# Antibody Fv designs against ribosomal protein uL30

The target was large ribosomal subunit protein uL30 from Chloroflexota.

Target sequence: MKLLQRLKKTRRLRMMMMARLKIRWDRSQIGYPEDQRRTIRALGLRRLHQTIERDDSPTIRGMLHKVRHLISVEILEGGTK

Starting Fv, numbered sequentially along each chain: VH: QVQLVQSGAEVKKPGSSVKVSCKASGGSLYFNLVSWVRQAPGQGLEWMGWIVPFMGKTNYAQKFQGRVIITADESSNTAYMELNSLKSEDTAVYYCAKTGLYIGSDGSFTALMGRSIWGQGTMVTVSS VL: DIVLTQTPLSLPVSLGDQASISCRSSQSLVDSNGNNYLHWYLQKPGQSPKLLIYKASNRASGVPDRFSGSGSGTDFTLKISRVEAEDLGVYFCSQDLGNLGWTFGAGTKLELK

This is the structural model for those sequences.
Amino acid sequence: MKLLQRLKKTRRLRMMMMARLKIRWDRSQIGYPEDQRRTIRALGLRRLHQTIERDDSPTIRGMLHKVRHLISVEILEGGTK
Amino acid sequence: QVQLVQSGAEVKKPGSSVKVSCKASGGSLYFNLVSWVRQAPGQGLEWMGWIVPFMGKTNYAQKFQGRVIITADESSNTAYMELNSLKSEDTAVYYCAKTGLYIGSDGSFTALMGRSIWGQGTMVTVSS
Amino acid sequence: DIVLTQTPLSLPVSLGDQASISCRSSQSLVDSNGNNYLHWYLQKPGQSPKLLIYKASNRASGVPDRFSGSGSGTDFTLKISRVEAEDLGVYFCSQDLGNLGWTFGAGTKLELK
């Protein structure tokens, strides 16, 4: 019980301190290489114009860089809109 | 949460170069716009340029074009401003500032100024 | 280039006074969506600038409600309803329209009479 509650608090605090990214799928992957199509799926984008959130990480940065011409990105760290 | 810590004060001779660092903690600079602004003693604020690391894009004020180089190192989460061919009128406090961005797939971006924060400033003195 | 002209350059006040600072732009700062790309900063002695107001009228996080911004297009105003000692310093307007670079006004020094 207490260990699980402590793990939940630690994870929640880390998520509050981590930068969040708002990612929208803007342009179709049709006509682009297979690795870019896999990257779109790996990000969790299922349909055009869908918006998702991800934590900023080295892995996510690499994925977003690969498909930056297909998506838009905004950092969601605290403060105003 | 995000803090920008700049390198220490420097004293330089005319004709030399200075490279000021700006390290972020509590968040990444990669998806941000990092701007450099200076302030000569008793004077107002003067924009020097910015970098958007995610886009690999820089923009320099015309006054500094050819003398300023702004870079960012993702692994160290640090932005740099290098000013070459220093003159006495370059004596100033140099600030880095970061702001959030919306980055579109068309290569456009919009600064989210409500999220801007500034470093503490770095005094650079140019004298013989 | 966009030029920002602040008036007055020096504003002597007594604590508790209302203060008003003007910023005029040489070009309209409104975009196609109606957003005004005019911002206000306070720089206290020995400190870096701190954002007060962004997009003409939005208070930054932690900024007291005695600060308000208004205006559109080319004419903008910052008001302080009751000046406190912590409000003394130099106020700058700035713009970042069109990602062409940042511009600052010359500053308005808010100081005690």
């Amino acid at each position: 019980m207490k260990l699980l509650q402590r793990l939940k608090k630690t994870r929640r605090l880390r998520m509050m301190m981590m930068a969040r990214l708002k990612i929208r799928w803007d342009r179709s992957q049709i006509g682009y290489p297979e690795d870019q199509r896999r990257t779109i799926r790996a990000l969790g984008l299922r349909r055009l114009h869908q918006t998702i959130e991800r934590d900023d990480s080295p892995t996510i940065r690499g994925m977003l860089h690969k498909v930056r011409h297909l998506i838009s990105v905004e950092i969601l760290e605290g403060g105003t809109k | 949460q995000v803090q920008l810590v700049q390198s220490g004060a420097e004293v330089k001779k005319p004709g030399s170069s200075v490279k000021v660092s700006c390290k972020a903690s509590g968040g990444s600079l990669y998806f941000n716009l990092v701007s450099w602004v200076r302030q000569a003693p008793g004077q107002g604020l003067e924009w020097m340029g910015w970098i958007v690391p995610f886009m690999g894009k820089t923009n320099y004020a015309q006054k500094f074009q050819g003398r300023v180089i702004i870079t960012a190192d993702e692994s160290s989460n640090t932005a740099y401003m290098e000013l070459n061919s220093l003159k006495s009128e370059d004596t100033a406090v140099y600030y880095c500032a970061k702001t959030g961005l919306y980055i579109g797939s068309d290569g456009s971006f919009t600064a989210l100024m409500g999220r801007s924060i500034w470093g503490q400033g770095t005094m650079v003195t140019v004298s013989s | 280039d966009i030029v920002l002209t602040q008036t007055p350059l020096s504003l002597p006040v007594s604590l508790g006074d209302q203060a008003s600072i003007s910023c005029r732009s040489s070009q309209s700062l409104v975009d196609s969506n109606g957003n005004n790309y005019l911002h206000w900063y306070l720089q206290k002695p020995g400190q870096s600038p701190k954002l007060l107001i962004y997009k003409a009228s939005n208070r930054a996080s932690g900024v007291p409600d005695r600060f308000s911004g208004s205006g559109s297009g080319t004419d903008f105003t910052l008001k302080i309803s009751r000046v406190e000692a912590e409000d003394l310093g130099v106020y700058f307007c700035s713009q970042d329209l069109g990602n062409l670079g940042w511009t600052f006004g010359a500053g308005t020094k808010l100081e005690l009479k």

All structures and binding outcomes here were computed, with no experimental measurement behind them.

## 1. Heavy-chain G104F

In terms of predicted binding, G104F in CDR-H3 was neither a gain nor a loss relative to the starting design. Glycine had only grazed target Ile71 and Ser72, and phenylalanine did no more, suggesting that the ring found little to pack against. Nearby, heavy-chain Tyr102 lost its hydrogen bond to target Ser72 and gained packing on target Glu74. The mutation was not kept.

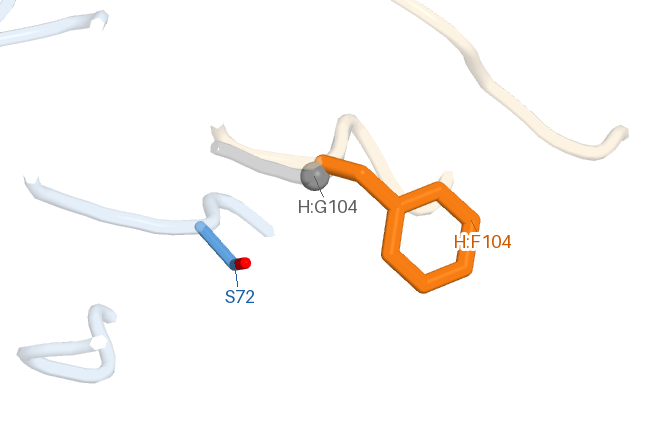
Heavy-chain G104F beside target Ser72, with the old side chain gray, the new one orange and target residues blue. The close-ups each come from a single predicted structure, whose polar contacts are dashed; the description keeps to bonds found in a majority of the models.

## 2. Heavy-chain Y102R

The model said Y102R in CDR-H3 strengthened the interface. Tyrosine had hydrogen-bonded to target Arg24 and Ser72 and packed on the serine. Arginine instead lay against target Glu74 and formed a salt bridge with it, while heavy-chain Ser105 added packing on target His69. Pairing a long cationic side chain with this acidic strand residue was apparently worth more than the lost bonds. This design became the current lead.

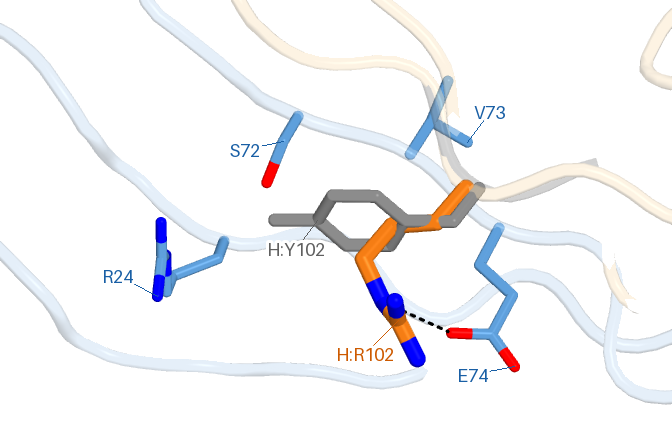
Heavy-chain Y102R with target Arg24, Ser72, Val73 and Glu74.

## 3. Heavy-chain K98F

With K98F in CDR-H3, the predicted grip on the target was no tighter or looser than before. Lysine's salt bridge to target Glu77 disappeared, and phenylalanine made no lasting contact. Gains elsewhere may have compensated: heavy-chain Ser28 hydrogen-bonded to target Asp56, and target Ile75 gained packing from heavy-chain Phe31 and a backbone hydrogen bond with heavy-chain Leu101. The lead was unchanged.

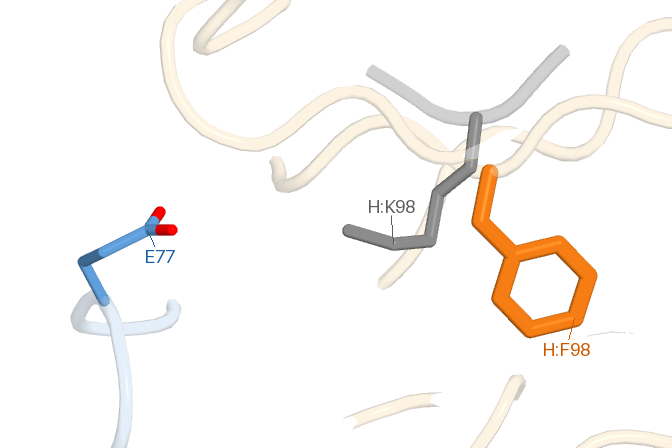
Heavy-chain K98F with target Glu77.

## 4. Heavy-chain L112D

For predicted binding, L112D in CDR-H3 was a step backward from the current lead. Leucine had packed on target Glu74, whereas the aspartate variant could not be placed reliably on the target. Losing a hydrophobic side chain and setting one carboxylate near another were both plausible causes. Leucine stayed.

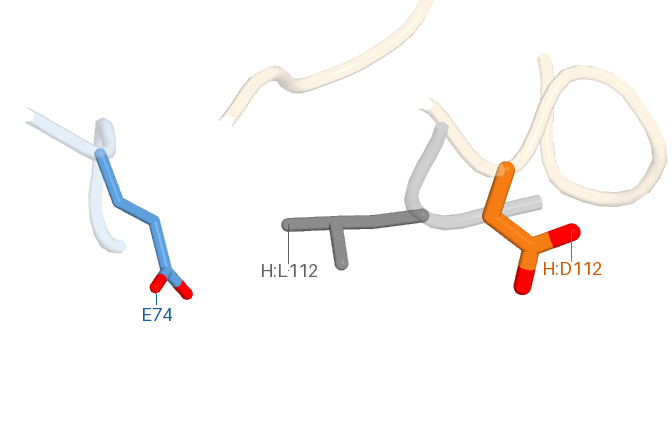
Heavy-chain L112D near target Glu74, with the variant laid onto the earlier design's pose.

## 5. Heavy-chain N32D, I103L and L112K

The model indicated that N32D in CDR-H1, with I103L and L112K in CDR-H3, weakened the interface. Asn32 had brushed target Ile75 and Glu77, and aspartate brushed only Ile75. Leu103 preserved isoleucine's packing and backbone hydrogen bond with target Val73. Lys112 replaced leucine's packing on target Glu74 with a salt bridge, but heavy-chain Arg115 lost its own bridge to that residue, so one ion pair merely replaced another.

Added packing by heavy-chain Phe31 on target Ile75 and heavy-chain Phe54 on target His65 did not make up the difference. No single mutation could be blamed, and none was kept.

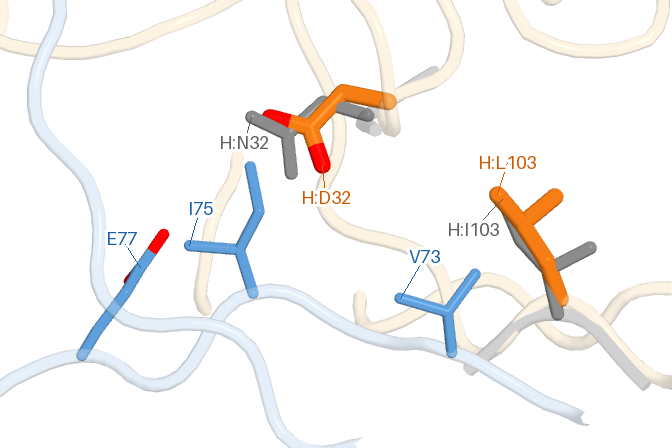
Heavy-chain I103L and N32D with target Val73, Ile75 and Glu77.

## 6. Heavy-chain N32Y, I103N and S105I

The variant carrying N32Y, I103N and S105I had a looser predicted grip than the current lead. It yielded no trustworthy pose, so its contacts were unknown. In the lead, Asn32 was peripheral, but Ile103 packed on target Val73 and paired with its backbone. Ser105, also in CDR-H3, hydrogen-bonded to target Asp26, paired with the backbone of target Ile71, and nestled against those residues, His69 and Leu70. Making a greasy position polar and a small polar one bulky may have disturbed this hold on the strand. The design was dropped.

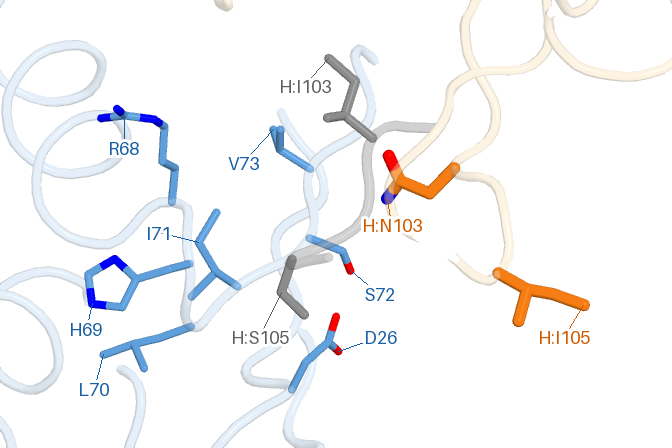
Heavy-chain S105I and I103N, laid onto the earlier design's pose, with target Asp26 and Arg68 through Val73.

## 7. Heavy-chain N32Y

In predicted binding, N32Y alone was an improvement over the current lead. Where asparagine had skimmed target Ile75 and Glu77, tyrosine packed on Ile75, as did neighbouring heavy-chain Phe31. Covering that hydrophobic side chain with aromatic rings seemed to outweigh a cost at heavy-chain Arg115, which lost its salt bridge to target Glu74 and its hydrogen bond to the Ile75 backbone. This also pointed to I103N, S105I or their combination as the trouble in design 6. N32Y joined Y102R in the lead.

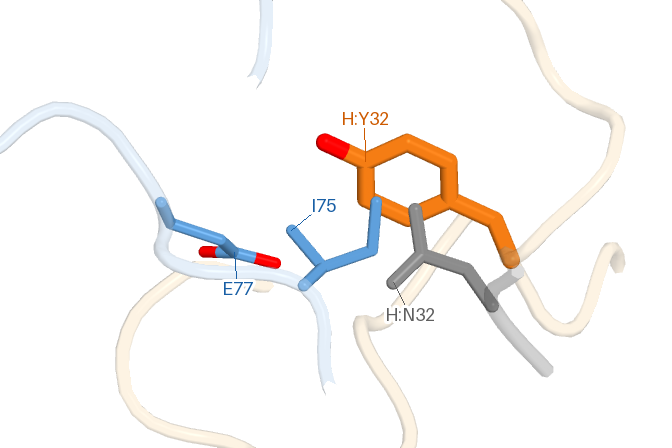
Heavy-chain N32Y with target Ile75 and Glu77.

## 8. Heavy-chain Y30D

According to the model, Y30D in CDR-H1 greatly weakened the interface. Tyrosine had packed on Arg61 in a target helix, while aspartate held no stable contact despite its complementary charge. The binder shifted, and heavy-chain Phe54 in CDR-H2 came off target Val73. The position probably needed a broad ring against the arginine, which a short acid could not supply. Tyrosine was retained.

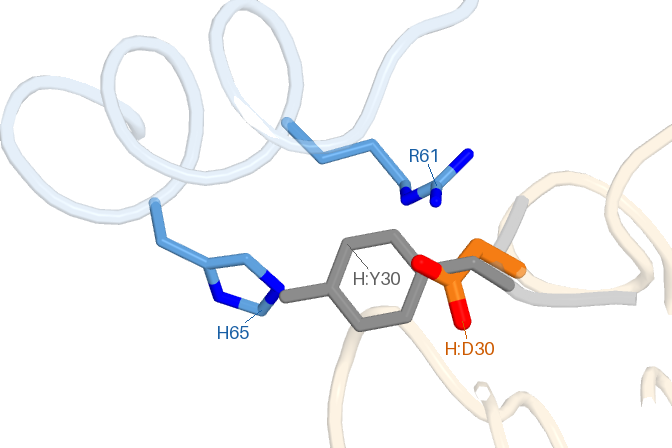
Heavy-chain Y30D with target Arg61 and His65.

## 9. Heavy-chain Y30Q, Y32E and G104L

With Y30Q, Y32E and G104L, the predicted grip was far looser than before. Gln30 still packed on target Arg61 and Glu32 on target Ile75, as the tyrosines had. Leu104 only skirted target Ile71 and Ser72, like glycine, along with Arg24. Heavy-chain Arg115 recovered its bonds to target Glu74 and Ile75, while heavy-chain Phe54 lost its packing on target Val73.

These modest changes did not readily explain so large a decline. Narrower polar side chains may have been poor substitutes for the two rings, but the effects could not be separated. The lead stood.

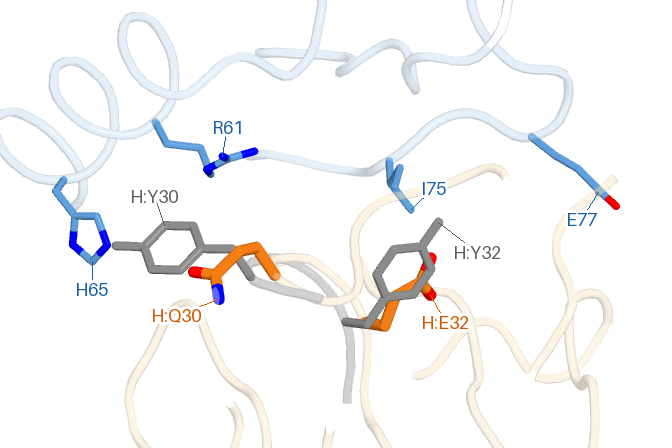
Heavy-chain Y32E and Y30Q with target Arg61, His65, Ile75 and Glu77.

## 10. Heavy-chain G26F, I103K and G104W

In terms of predicted binding, G26F in CDR-H1 with I103K and G104W was a large step backward, and no reliable pose emerged. Both glycines had been marginal, Gly26 near target Met17 and Gly104 near target Ile71 and Ser72. Ile103 had been seated on target Val73, so a charge there was a reasonable suspect, although the two new rings could also have crowded or reshaped their loops. All three mutations were discarded.

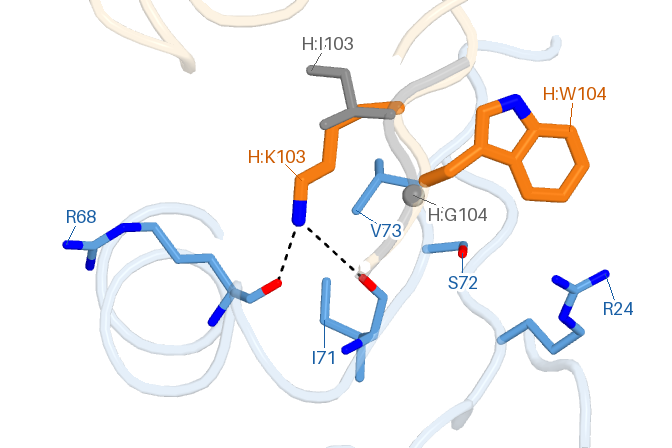
Heavy-chain I103K and G104W with target Arg24, Arg68, Ile71, Ser72 and Val73.

## 11. Heavy-chain F31Y, Y32H and R102K

The model said F31Y, Y32H and R102K together severely weakened the interface, leaving the binding position uncertain. Each swap looked conservative, but each altered an established contact. Phe31 had been surrounded by target Leu21, Asp56, Arg61, Leu64, Val73 and Ile75, a largely hydrophobic site that might not accommodate a hydroxyl. Histidine offered less surface than tyrosine for target Ile75, and lysine lacked the flat guanidinium that arginine presented to target Glu74. Any of these could have contributed, and none was adopted.

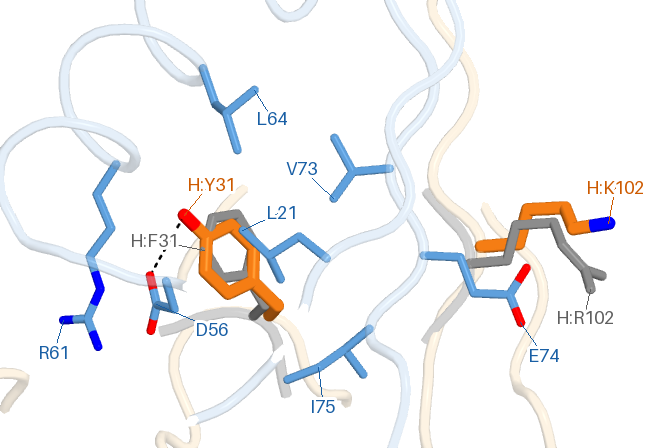
Heavy-chain F31Y and R102K with target Leu21, Asp56, Arg61, Leu64 and Val73 through Ile75.

## 12. Heavy-chain L112M

The L112M variant's predicted grip was looser than the current lead's. Methionine did not sustain leucine's packing on target Glu74, and heavy-chain Ile103 lost its packing on target Val73. Since aspartate had also fared worse, as had the design containing lysine, leucine's branched shape may have mattered beyond charge or hydrophobicity, perhaps by supporting CDR-H3. Leucine again stayed.

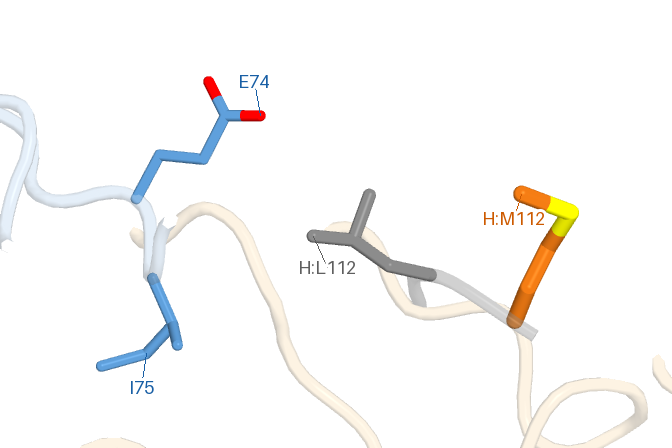
Heavy-chain L112M with target Glu74 and Ile75.

## 13. Heavy-chain K98Y, L101Y and S105Q

For predicted binding, K98Y, L101Y and S105Q in CDR-H3 were neither a gain nor a loss. Lys98 no longer had a persistent target contact, and tyrosine made none. Leu101 had grazed target Val73 through Ile75, whereas Tyr101 packed on target Ser72 and hydrogen-bonded to it through the backbone. Gln105 gave up serine's hold on target His69 through Ile71, instead bonding along the target's Asp26 to Ser28 stretch and packing on Arg27.

The pose moved. Heavy-chain Tyr32 gained contacts with target Glu74 and the Ile75 backbone, and heavy-chain Phe54 with target Arg68. Meanwhile, heavy-chain Phe31, Phe54 and Arg102 lost packing on target Asp56, Val73 and Glu74, respectively. The exchanges apparently balanced, and the lead was unchanged.

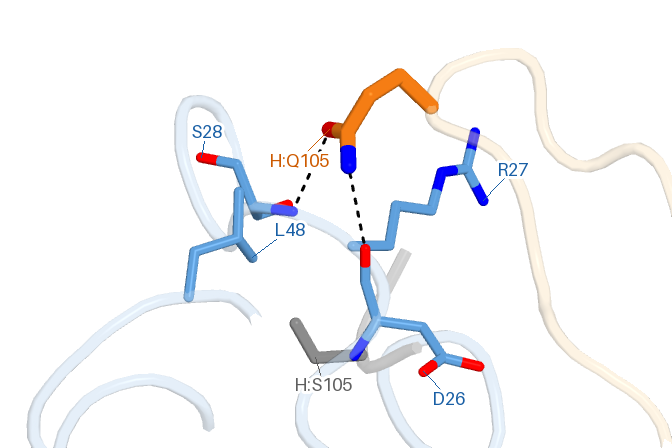
Heavy-chain S105Q with target Asp26, Arg27, Ser28 and Leu48, the old binder laid onto the new pose.

## 14. Heavy-chain P53Q, G100R and L101V

In the model, P53Q in CDR-H2 with G100R and L101V in CDR-H3 strengthened the interface. Gly100 had scarcely reached target Glu77. Arginine formed salt bridges to both target Glu74 and Glu77, packed on Glu77 and hydrogen-bonded to the target Ile75 backbone. Position 53 had no regular contact before or after, and Val101 grazed target Val73 through Ile75 as leucine had. Arginine spanning two acids was the likeliest explanation, though it was never tested alone. All three mutations entered the lead.

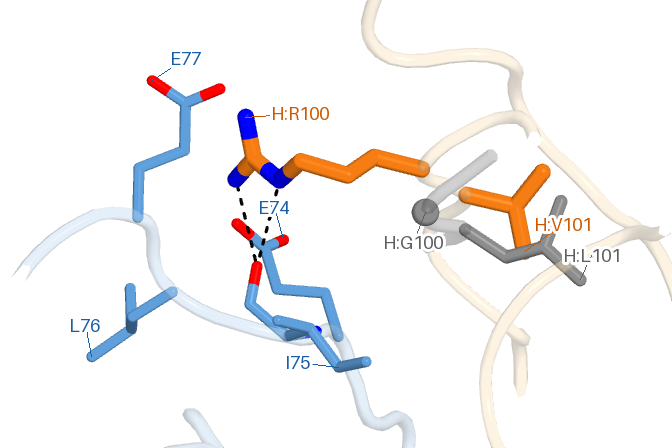
Heavy-chain G100R and L101V with target Glu74, Ile75, Leu76 and Glu77.

## 15. Light-chain N35D, D96N and L100A

With N35D in CDR-L1 and D96N and L100A in CDR-L3, the predicted grip was tighter than before. None of these positions maintained contact with the target in either design, so the contacts did not explain the gain. An indirect effect on the heavy-chain loops was possible. All three were carried forward.

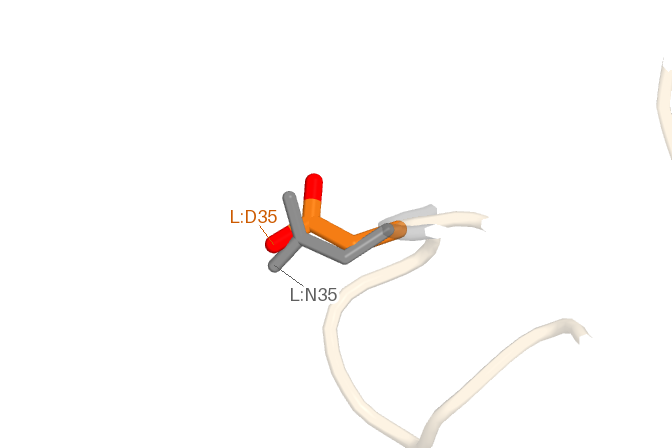
Light-chain N35D, with no target residue close enough to be drawn.

## The final design and what the target favored

Design 15 was the best overall, with a confidently modelled interface and far better predicted binding than the start. It carried heavy-chain N32Y, P53Q, G100R, L101V and Y102R, plus light-chain N35D, D96N and L100A.

Final Fv: VH: QVQLVQSGAEVKKPGSSVKVSCKASGGSLYFYLVSWVRQAPGQGLEWMGWIVQFMGKTNYAQKFQGRVIITADESSNTAYMELNSLKSEDTAVYYCAKTRVRIGSDGSFTALMGRSIWGQGTMVTVSS VL: DIVLTQTPLSLPVSLGDQASISCRSSQSLVDSNGDNYLHWYLQKPGQSPKLLIYKASNRASGVPDRFSGSGSGTDFTLKISRVEAEDLGVYFCSQNLGNAGWTFGAGTKLELK

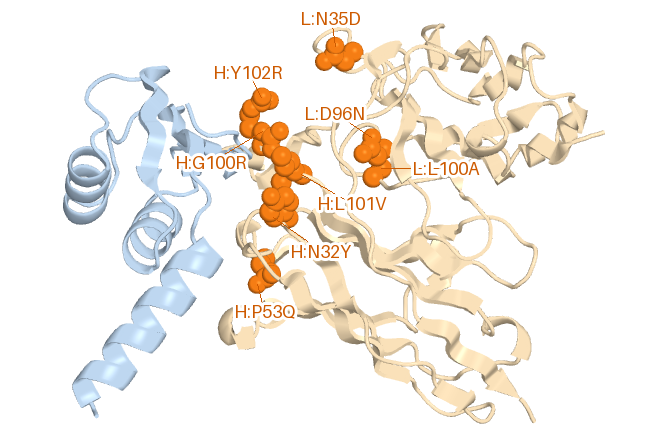
The final complex, with the target pale blue, the binder pale orange and side chains that differ from the start shown as orange spheres.

The predictions favored an interface carried by the heavy chain, with aromatic rings on the target's helix and adjoining strand. Heavy-chain Phe31 sat among target Leu21, Leu64 and Val73, while Phe54 covered target Leu64, His65, Arg68 and Val73. Heavy-chain Tyr32 covered target Ile75 and Glu77. Target Arg61 took packing from heavy-chain Tyr30, a hydrogen bond from heavy-chain Ser28 and a salt bridge from the heavy-chain framework's own Glu74.

Along the strand, the predictions favored backbone pairing, from hydrophobic heavy-chain Ile103 to target Val73 and from small heavy-chain Ser105 to target Ile71, although glutamine at 105 was tolerated in a shifted pose. The target's acids suited arginine: in the final model, heavy-chain Arg100 and Arg102 paired with target Glu74, and Arg115 with target Glu77.

The predictions argued against an acid at heavy-chain position 30 and against replacing heavy-chain Leu112. Less directly, since these came in combinations, they disfavored polar or charged residues at heavy-chain 103 and tampering with the aromatic run from 30 to 32. Extra bulk at heavy-chain 104 brought no predicted benefit.